The target is a response regulator receiver domain-containing protein from Devosia.

Target sequence: MTCITVLVVEDEPLMRMTIVDALEDANFEVHEAEHATSALATLYGNIEIECLVTDVDLGDGMDGLRLASSVHGKWPTMGIIVVSGKDRVMPADVPDAKFFKKPYKPAEIAGMIRELVVARRKHLVRTAAG

Starting binder: HLTREELEELKEELREEGYSEDQITVVIMFVRDMDENGDGEEGLFSAQDVRQLARKLRENPDLYDSVARRLEAAQ

Modelled complex:
Amino acid sequence: MTCITVLVVEDEPLMRMTIVDALEDANFEVHEAEHATSALATLYGNIEIECLVTDVDLGDGMDGLRLASSVHGKWPTMGIIVVSGKDRVMPADVPDAKFFKKPYKPAEIAGMIRELVVARRKHLVRTAAG
Amino acid sequence: HLTREELEELKEELREEGYSEDQITVVIMFVRDMDENGDGEEGLFSAQDVRQLARKLRENPDLYDSVARRLEAAQ
Repeated sequence: MTCITVLVVEDEPLMRMTIVDALEDANFEVHEAEHATSALATLYGNIEIECLVTDVDLGDGMDGLRLASSVHGKWPTMGIIVVSGKDRVMPADVPDAKFFKKPYKPAEIAGMIRELVVARRKHLVRTAAG
Repeated sequence: HLTREELEELKEELREEGYSEDQITVVIMFVRDMDENGDGEEGLFSAQDVRQLARKLRENPDLYDSVARRLEAAQ
């Protein structure tokens, strides 16, 4: 399995550092953003990113559910994981999105990223071969 | 959700903050490209979203260049 590149979107610095450090320790390449708009720009500029992990609550501006929907619309094969400490809310227009309620174990997020990216890569190979 | 008047006010604000015309153009092109692919009537970005985007691109020149190049290719 070639290296997996992921984007983590979390506005709280300590929480962002915690998940980023854990994913790097699991041998992912990790980009990070604190706002949804920064996340969109980062995805646009870095085509190697294969999975988005976003908190629902991103403070001011666009929230993580709106971000997930926008990402799915622009990049339909992107893996999407949504994380929340509060009410369970799912992006209705992203059927393959995965949800984790805080607190979660970093290993669970890492495992889900691998699962989504494996599925994505298989899909991309299949459509390229057809 | 930005009106045409709000968008023009926002461009002027960015000029006053020292953004170049090229930077403002890239920001506006990005917003339009993301809105077009969303296929909705509702605009994706608020004025605050656009300000955050502009700051991110100004603070990250390599990202700015990559985004600008990809927007140009998409047009």

Every structure and binding outcome described here is a computational prediction, not a measurement.

## Candidate 1

Introducing Glu42→Lys, Asp49→Ser and Arg70→Glu sharply lowers predicted affinity relative to the starting binder, our reference. In the reference, Arg70 lies against the target's Tyr44 and Ile47 and hydrogen-bonds to its Gly45 backbone, Asp49 meets target Thr37, and Glu42 grazes target Arg66. The candidate cannot be placed reliably, so no single replacement can be blamed.

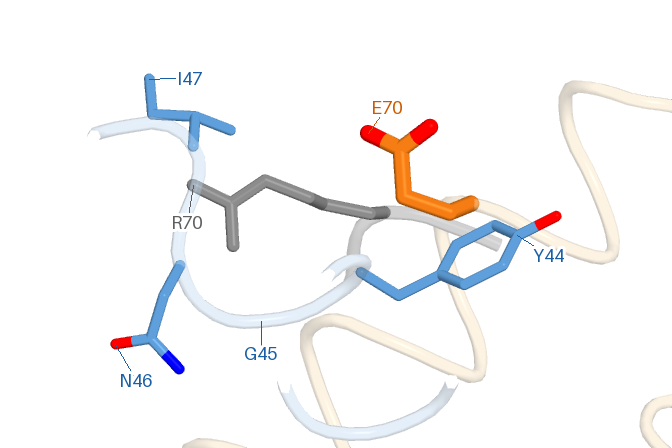
Arg70→Glu near target Tyr44, Gly45 and Ile47, with the old side chain gray, the new one orange and target residues blue. In every panel, a dashed line is a polar contact in that particular model; the discussion ignores those that don't recur across predictions.

## Candidate 2

If you make Asn37→His, Leu44→Glu and Arg70→Glu, predicted binding goes down steeply. Again there is no trustworthy pose. Binder Asn37 originally touches target Lys74, and binder Leu44 rests on target Met62, Arg66 and Ser70. Charging that leucine could be costly, as could losing the arginine's hydrogen-bond donors, but the effects cannot be separated.

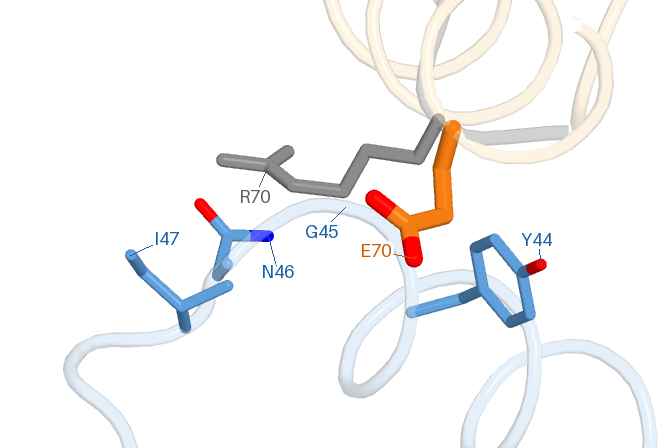
Arg70→Glu, overlaid on the earlier design's pose, near target Tyr44, Gly45 and Ile47.

## Candidate 3

Our calculations indicate that Met34→Phe is roughly neutral toward complex formation. The ring takes over the methionine's contacts with target Leu40, Tyr44, Lys74 and Trp75, while binder Asn37 leaves Lys74. Extra bulk apparently adds little in this largely hydrophobic patch, and we keep the reference.

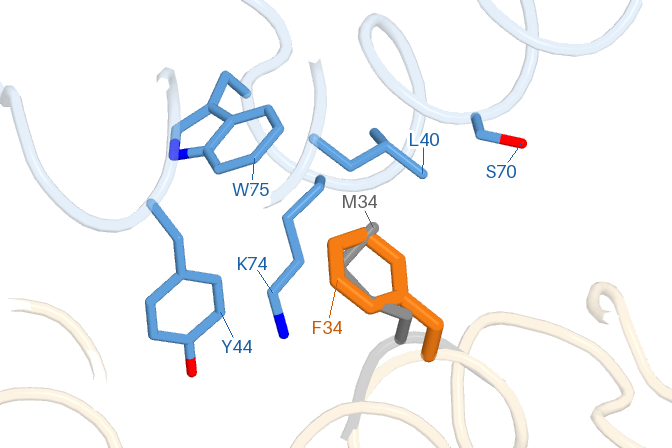
Met34→Phe among target Leu40, Tyr44, Lys74 and Trp75.

## Candidate 4

Carrying Lys56→Asn, the design is predicted to be a much stronger binder than the reference. The lysine, on the binder's third helix, merely leans on target Ser38. Asparagine keeps that contact and hydrogen-bonds to target Thr37 and the Ser38 backbone. A neutral side chain may suit these small residues better than a long, charged one. Although binder Met34 and Ser66 give up some contacts, this becomes the reference.

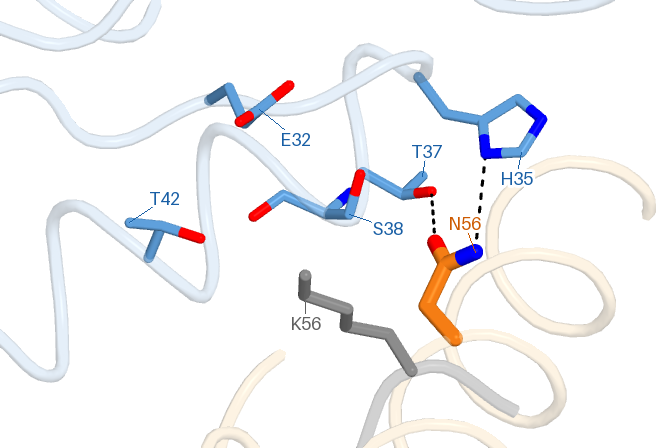
Lys56→Asn beside target Thr37 and Ser38.

## Candidate 5

Met34→Phe, now alongside Asn56, yields a binder modelled to grip less firmly than the reference. The ring retains target Lys74 and Trp75 and adds Leu40, but hydrogen bonds disappear between binder Asp33 and target Tyr44, and between binder Asn56 and the target's Ser38 backbone. The ring seems to offer no advantage in either setting, and here it may disturb its neighbors.

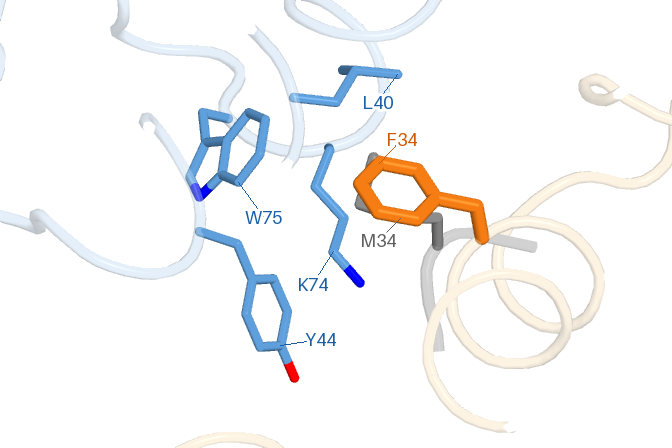
Met34→Phe near target Leu40, Tyr44, Lys74 and Trp75.

## Candidate 6

Introducing Ser66→Arg leaves predicted affinity essentially unchanged. On the binder's fourth helix, serine simply touches target Gly45, whereas arginine hydrogen-bonds to that backbone and to target Asn46. Meanwhile binder Arg70 leaves Gly45 and binder Asn56 loses its backbone bond to target Ser38. Gains and losses plausibly cancel, and Ser66 stays.

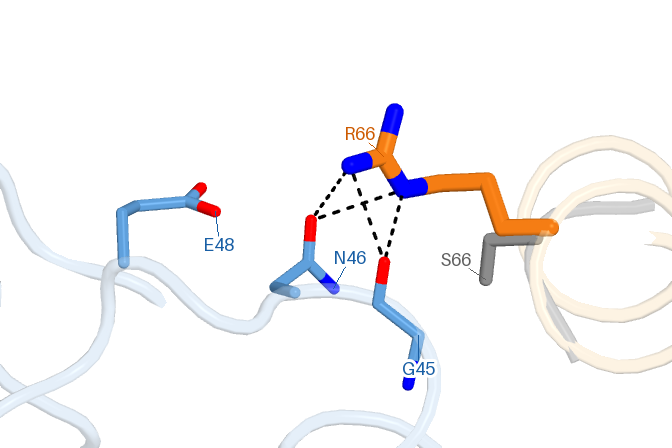
Ser66→Arg next to target Gly45 and Asn46.

## Candidate 7

If you make Leu63→Met, computed binding drops a long way. Leucine, also on the fourth helix, covers the target's Ser38, Ala41 and Thr42. Methionine misses Thr42, and the binder also loses Leu53's contact with target Thr37 and Asn56's bond to the target backbone. A branched hydrophobic side chain probably fits this shallow surface better than a flexible, linear one.

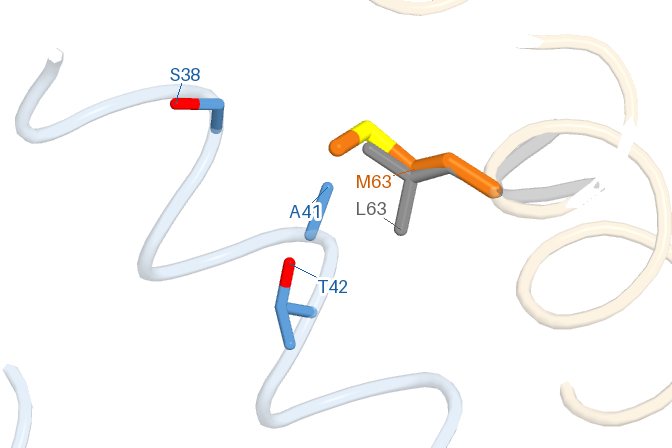
Leu63→Met against target Ser38, Ala41 and Thr42.

## Candidate 8

Our calculations indicate that Gln52→Lys strongly disfavors complex formation. Glutamine, on the third helix, rests on target His35. Lysine abandons it to hydrogen-bond with the target's Asp60 backbone, and binder Leu53 loses target Thr37 while Asn56 loses its hydrogen bonds. The new bond seems poor compensation for loosening this helix.

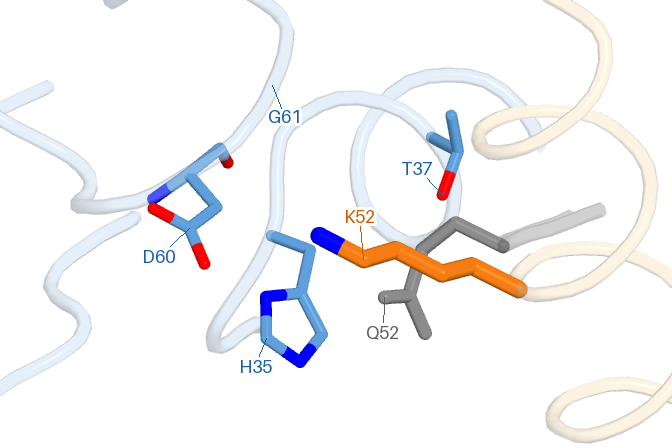
Gln52→Lys near target His35, Thr37 and Asp60.

## Candidate 9

Carrying Val67→Ile, the design is probably a weaker binder than the reference. Valine touches target Ala41, and isoleucine also reaches target Tyr44. Binder Gln52, Ser66 and Arg70 gain hydrogen bonds, but Asn56 loses its own and Leu53 leaves target Thr37. The added carbon may shift how the helices sit, though the contacts alone do not settle why this trade is unfavorable.

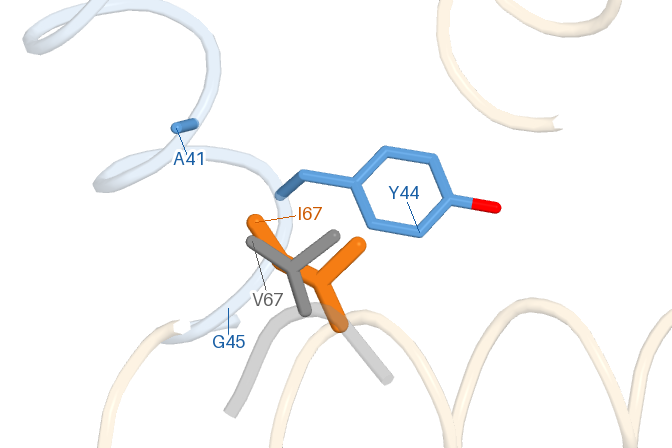
Val67→Ile beside target Ala41 and Tyr44.

## Candidate 10

Phe30→Ala yields a binder expected to grip far less firmly. From the second helix, the ring spans target Leu40, Ala41 and Tyr44, while alanine holds no lasting contact. Binder Asp33's salt bridge to target Lys74 also goes, as do Met34's contact with target Trp75 and Leu44's with target Met62. The ring looks like a hydrophobic anchor that positions its neighbors.

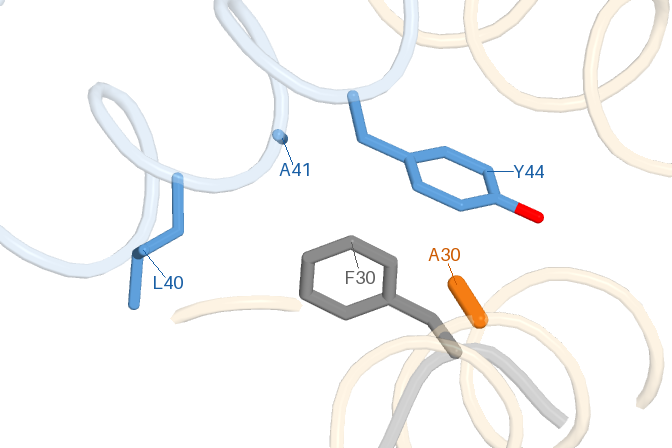
Phe30→Ala facing target Leu40, Ala41 and Tyr44.

## Candidate 11

Introducing Asp49→His, Asn56→Ser and Leu63→Lys greatly decreases predicted affinity. His49 settles on target Thr37, which the aspartate only brushes, but Ser56 lacks the asparagine's hydrogen bonds and scarcely reaches target Ser38. Lys63 keeps target Ala41 and trades leucine's packing on Ser38 and Thr42 for hydrogen bonds. Poorer coverage of this helix face is a plausible cause, though no replacement is isolated.

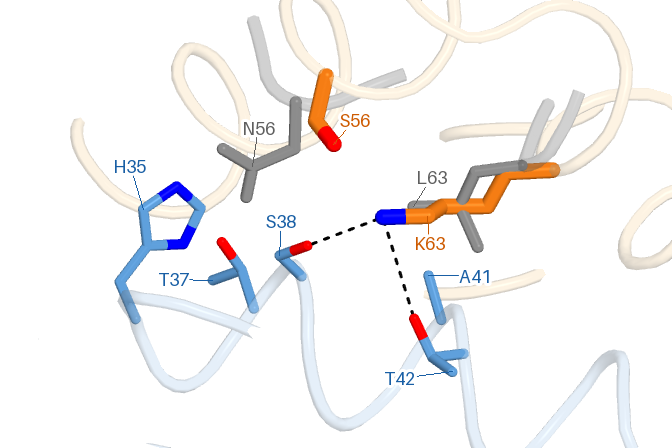
Leu63→Lys and Asn56→Ser near target Thr37, Ser38, Ala41 and Thr42.

## Candidate 12

If you make Asp49→Asn alone, predicted binding goes down. The aspartate skims target Thr37, Gly61 and Met62, and asparagine sits more closely on Thr37. However, binder Phe45 leaves target Leu40, and binder Asn56 loses its backbone bond to target Ser38. The negative charge may matter, perhaps through nearby target Arg66, but no salt bridge is seen to support that.

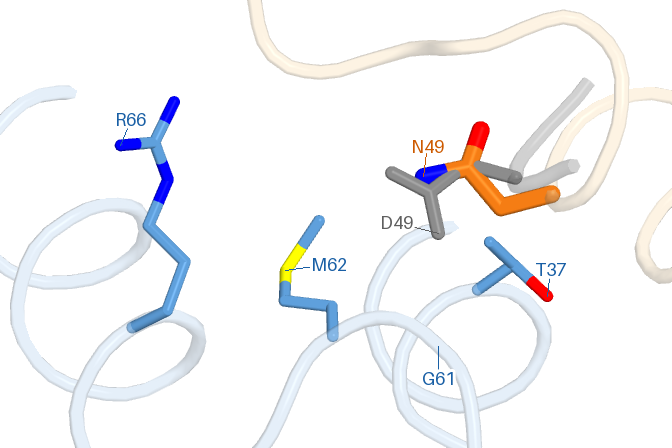
Asp49→Asn near target Thr37, Gly61, Met62 and Arg66.

## Candidate 13

Our calculations indicate that Leu7→Phe, Asn37→Phe and Asn56→Phe together favor complex formation. Position 7, on the first helix, has no stable target contact either way. In the loop, where Asn37 is disengaged, Phe37 lies across target Ser70, Gly73 and Lys74. Phe56 exchanges the asparagine's hydrogen bonds for packing on target Ser38 and Ala41, so those bonds appear dispensable.

Small residues leave room for rings to lie close, which may explain the gain, although we cannot apportion it. All three replacements enter the new reference.

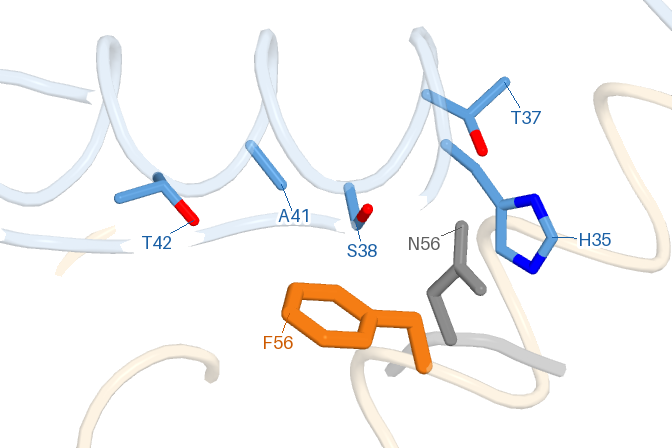
Asn56→Phe beside target Thr37, Ser38 and Ala41.

## Candidate 14

Carrying Glu12→Ala, Phe30→Ala and Phe56→His, the design is probably a far weaker binder than the reference. Position 12 has no persistent target contact before or after. Ala30 vacates the patch around target Leu40 and Tyr44, and His56 keeps target Ser38 but misses Ala41. Binder Met34 also leaves target Lys74 and Trp75. Given candidate 10, losing Phe30 could suffice, so histidine's own effect remains uncertain.

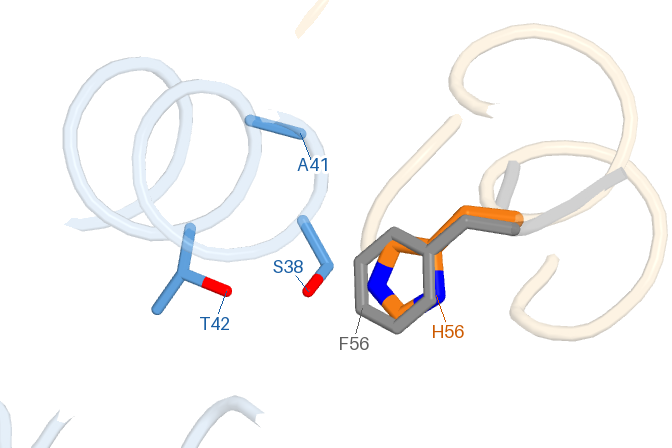
Phe56→His near target Ser38, Ala41 and Thr42.

## Candidate 15

Combining Asp33→Tyr, Phe37→Lys and Leu71→Asn yields a binder modelled to grip much less firmly. Tyr33 stays against target Tyr44 and Lys74, with a backbone hydrogen bond to the latter, but forfeits the aspartate's salt bridge and its bond to Tyr44. Lys37 hardly meets the surface the ring covered, and Asn71 hydrogen-bonds to target Tyr44 where leucine gave nonpolar cover. Together they may spoil both packing and charge pairing around Lys74.

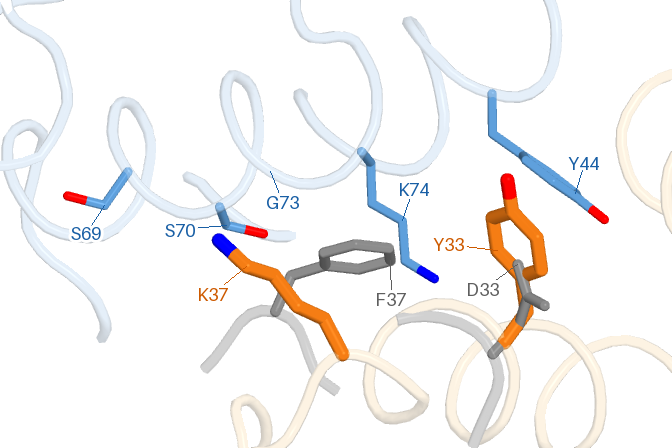
Asp33→Tyr and Phe37→Lys near target Tyr44, Ser70, Gly73 and Lys74.

## Candidate 16

Introducing Phe30→Ala alone into this reference severely decreases predicted affinity. Alanine loses target Leu40 and Ala41 and only grazes Tyr44. Binder Met34 picks up Leu40, but Phe37 leaves target Ser70 and binder Ser66 loses its bond to the target's Gly45 backbone. The added phenylalanines apparently cannot substitute for this one.

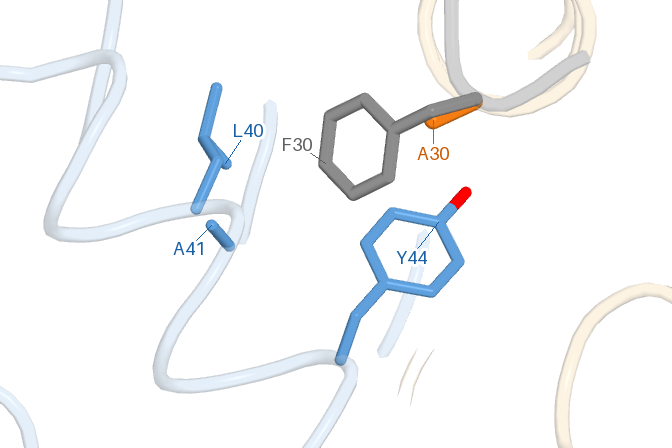
Phe30→Ala opposite target Leu40, Ala41 and Tyr44.

## What the target wants

The best design is candidate 13, which differs from the start by Leu7→Phe, Asn37→Phe and Lys56→Phe. It is predicted to bind far better than the start, with a confidently modelled interface.

Final binder: HLTREEFEELKEELREEGYSEDQITVVIMFVRDMDEFGDGEEGLFSAQDVRQLARFLRENPDLYDSVARRLEAAQ

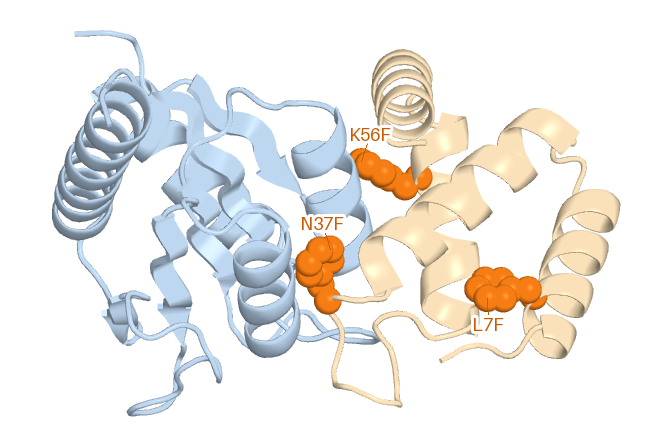
The final complex, with the target pale blue, the binder pale orange and side chains that differ from the start as orange spheres.

The predictions favor hydrophobic cover of the target helix running from Thr37 to Gly45. The best-supported binder positions are a large ring at 30, over target Leu40, Ala41 and Tyr44, and a branched leucine at 63, over target Ala41 and Thr42. Binder Gln52, Asp49, Val67 and Met34 are preferred to the alternatives tried. At 56 the models favor an uncharged residue that reaches the target, either asparagine or, together with Phe37 and Phe7, phenylalanine. Position 66 accepts serine or arginine.

Binder Asp33 pairs with target Lys74, binder Arg70 and Leu71 flank target Tyr44, and the loop's Phe37, Leu44 and Phe45 add nonpolar cover. These look worth keeping, though none was tested alone.

The calculations argue against shrinking Phe30, lengthening Leu63 or Val67, placing lysine at 52 or 56, and accepting a new hydrogen bond at the price of established packing.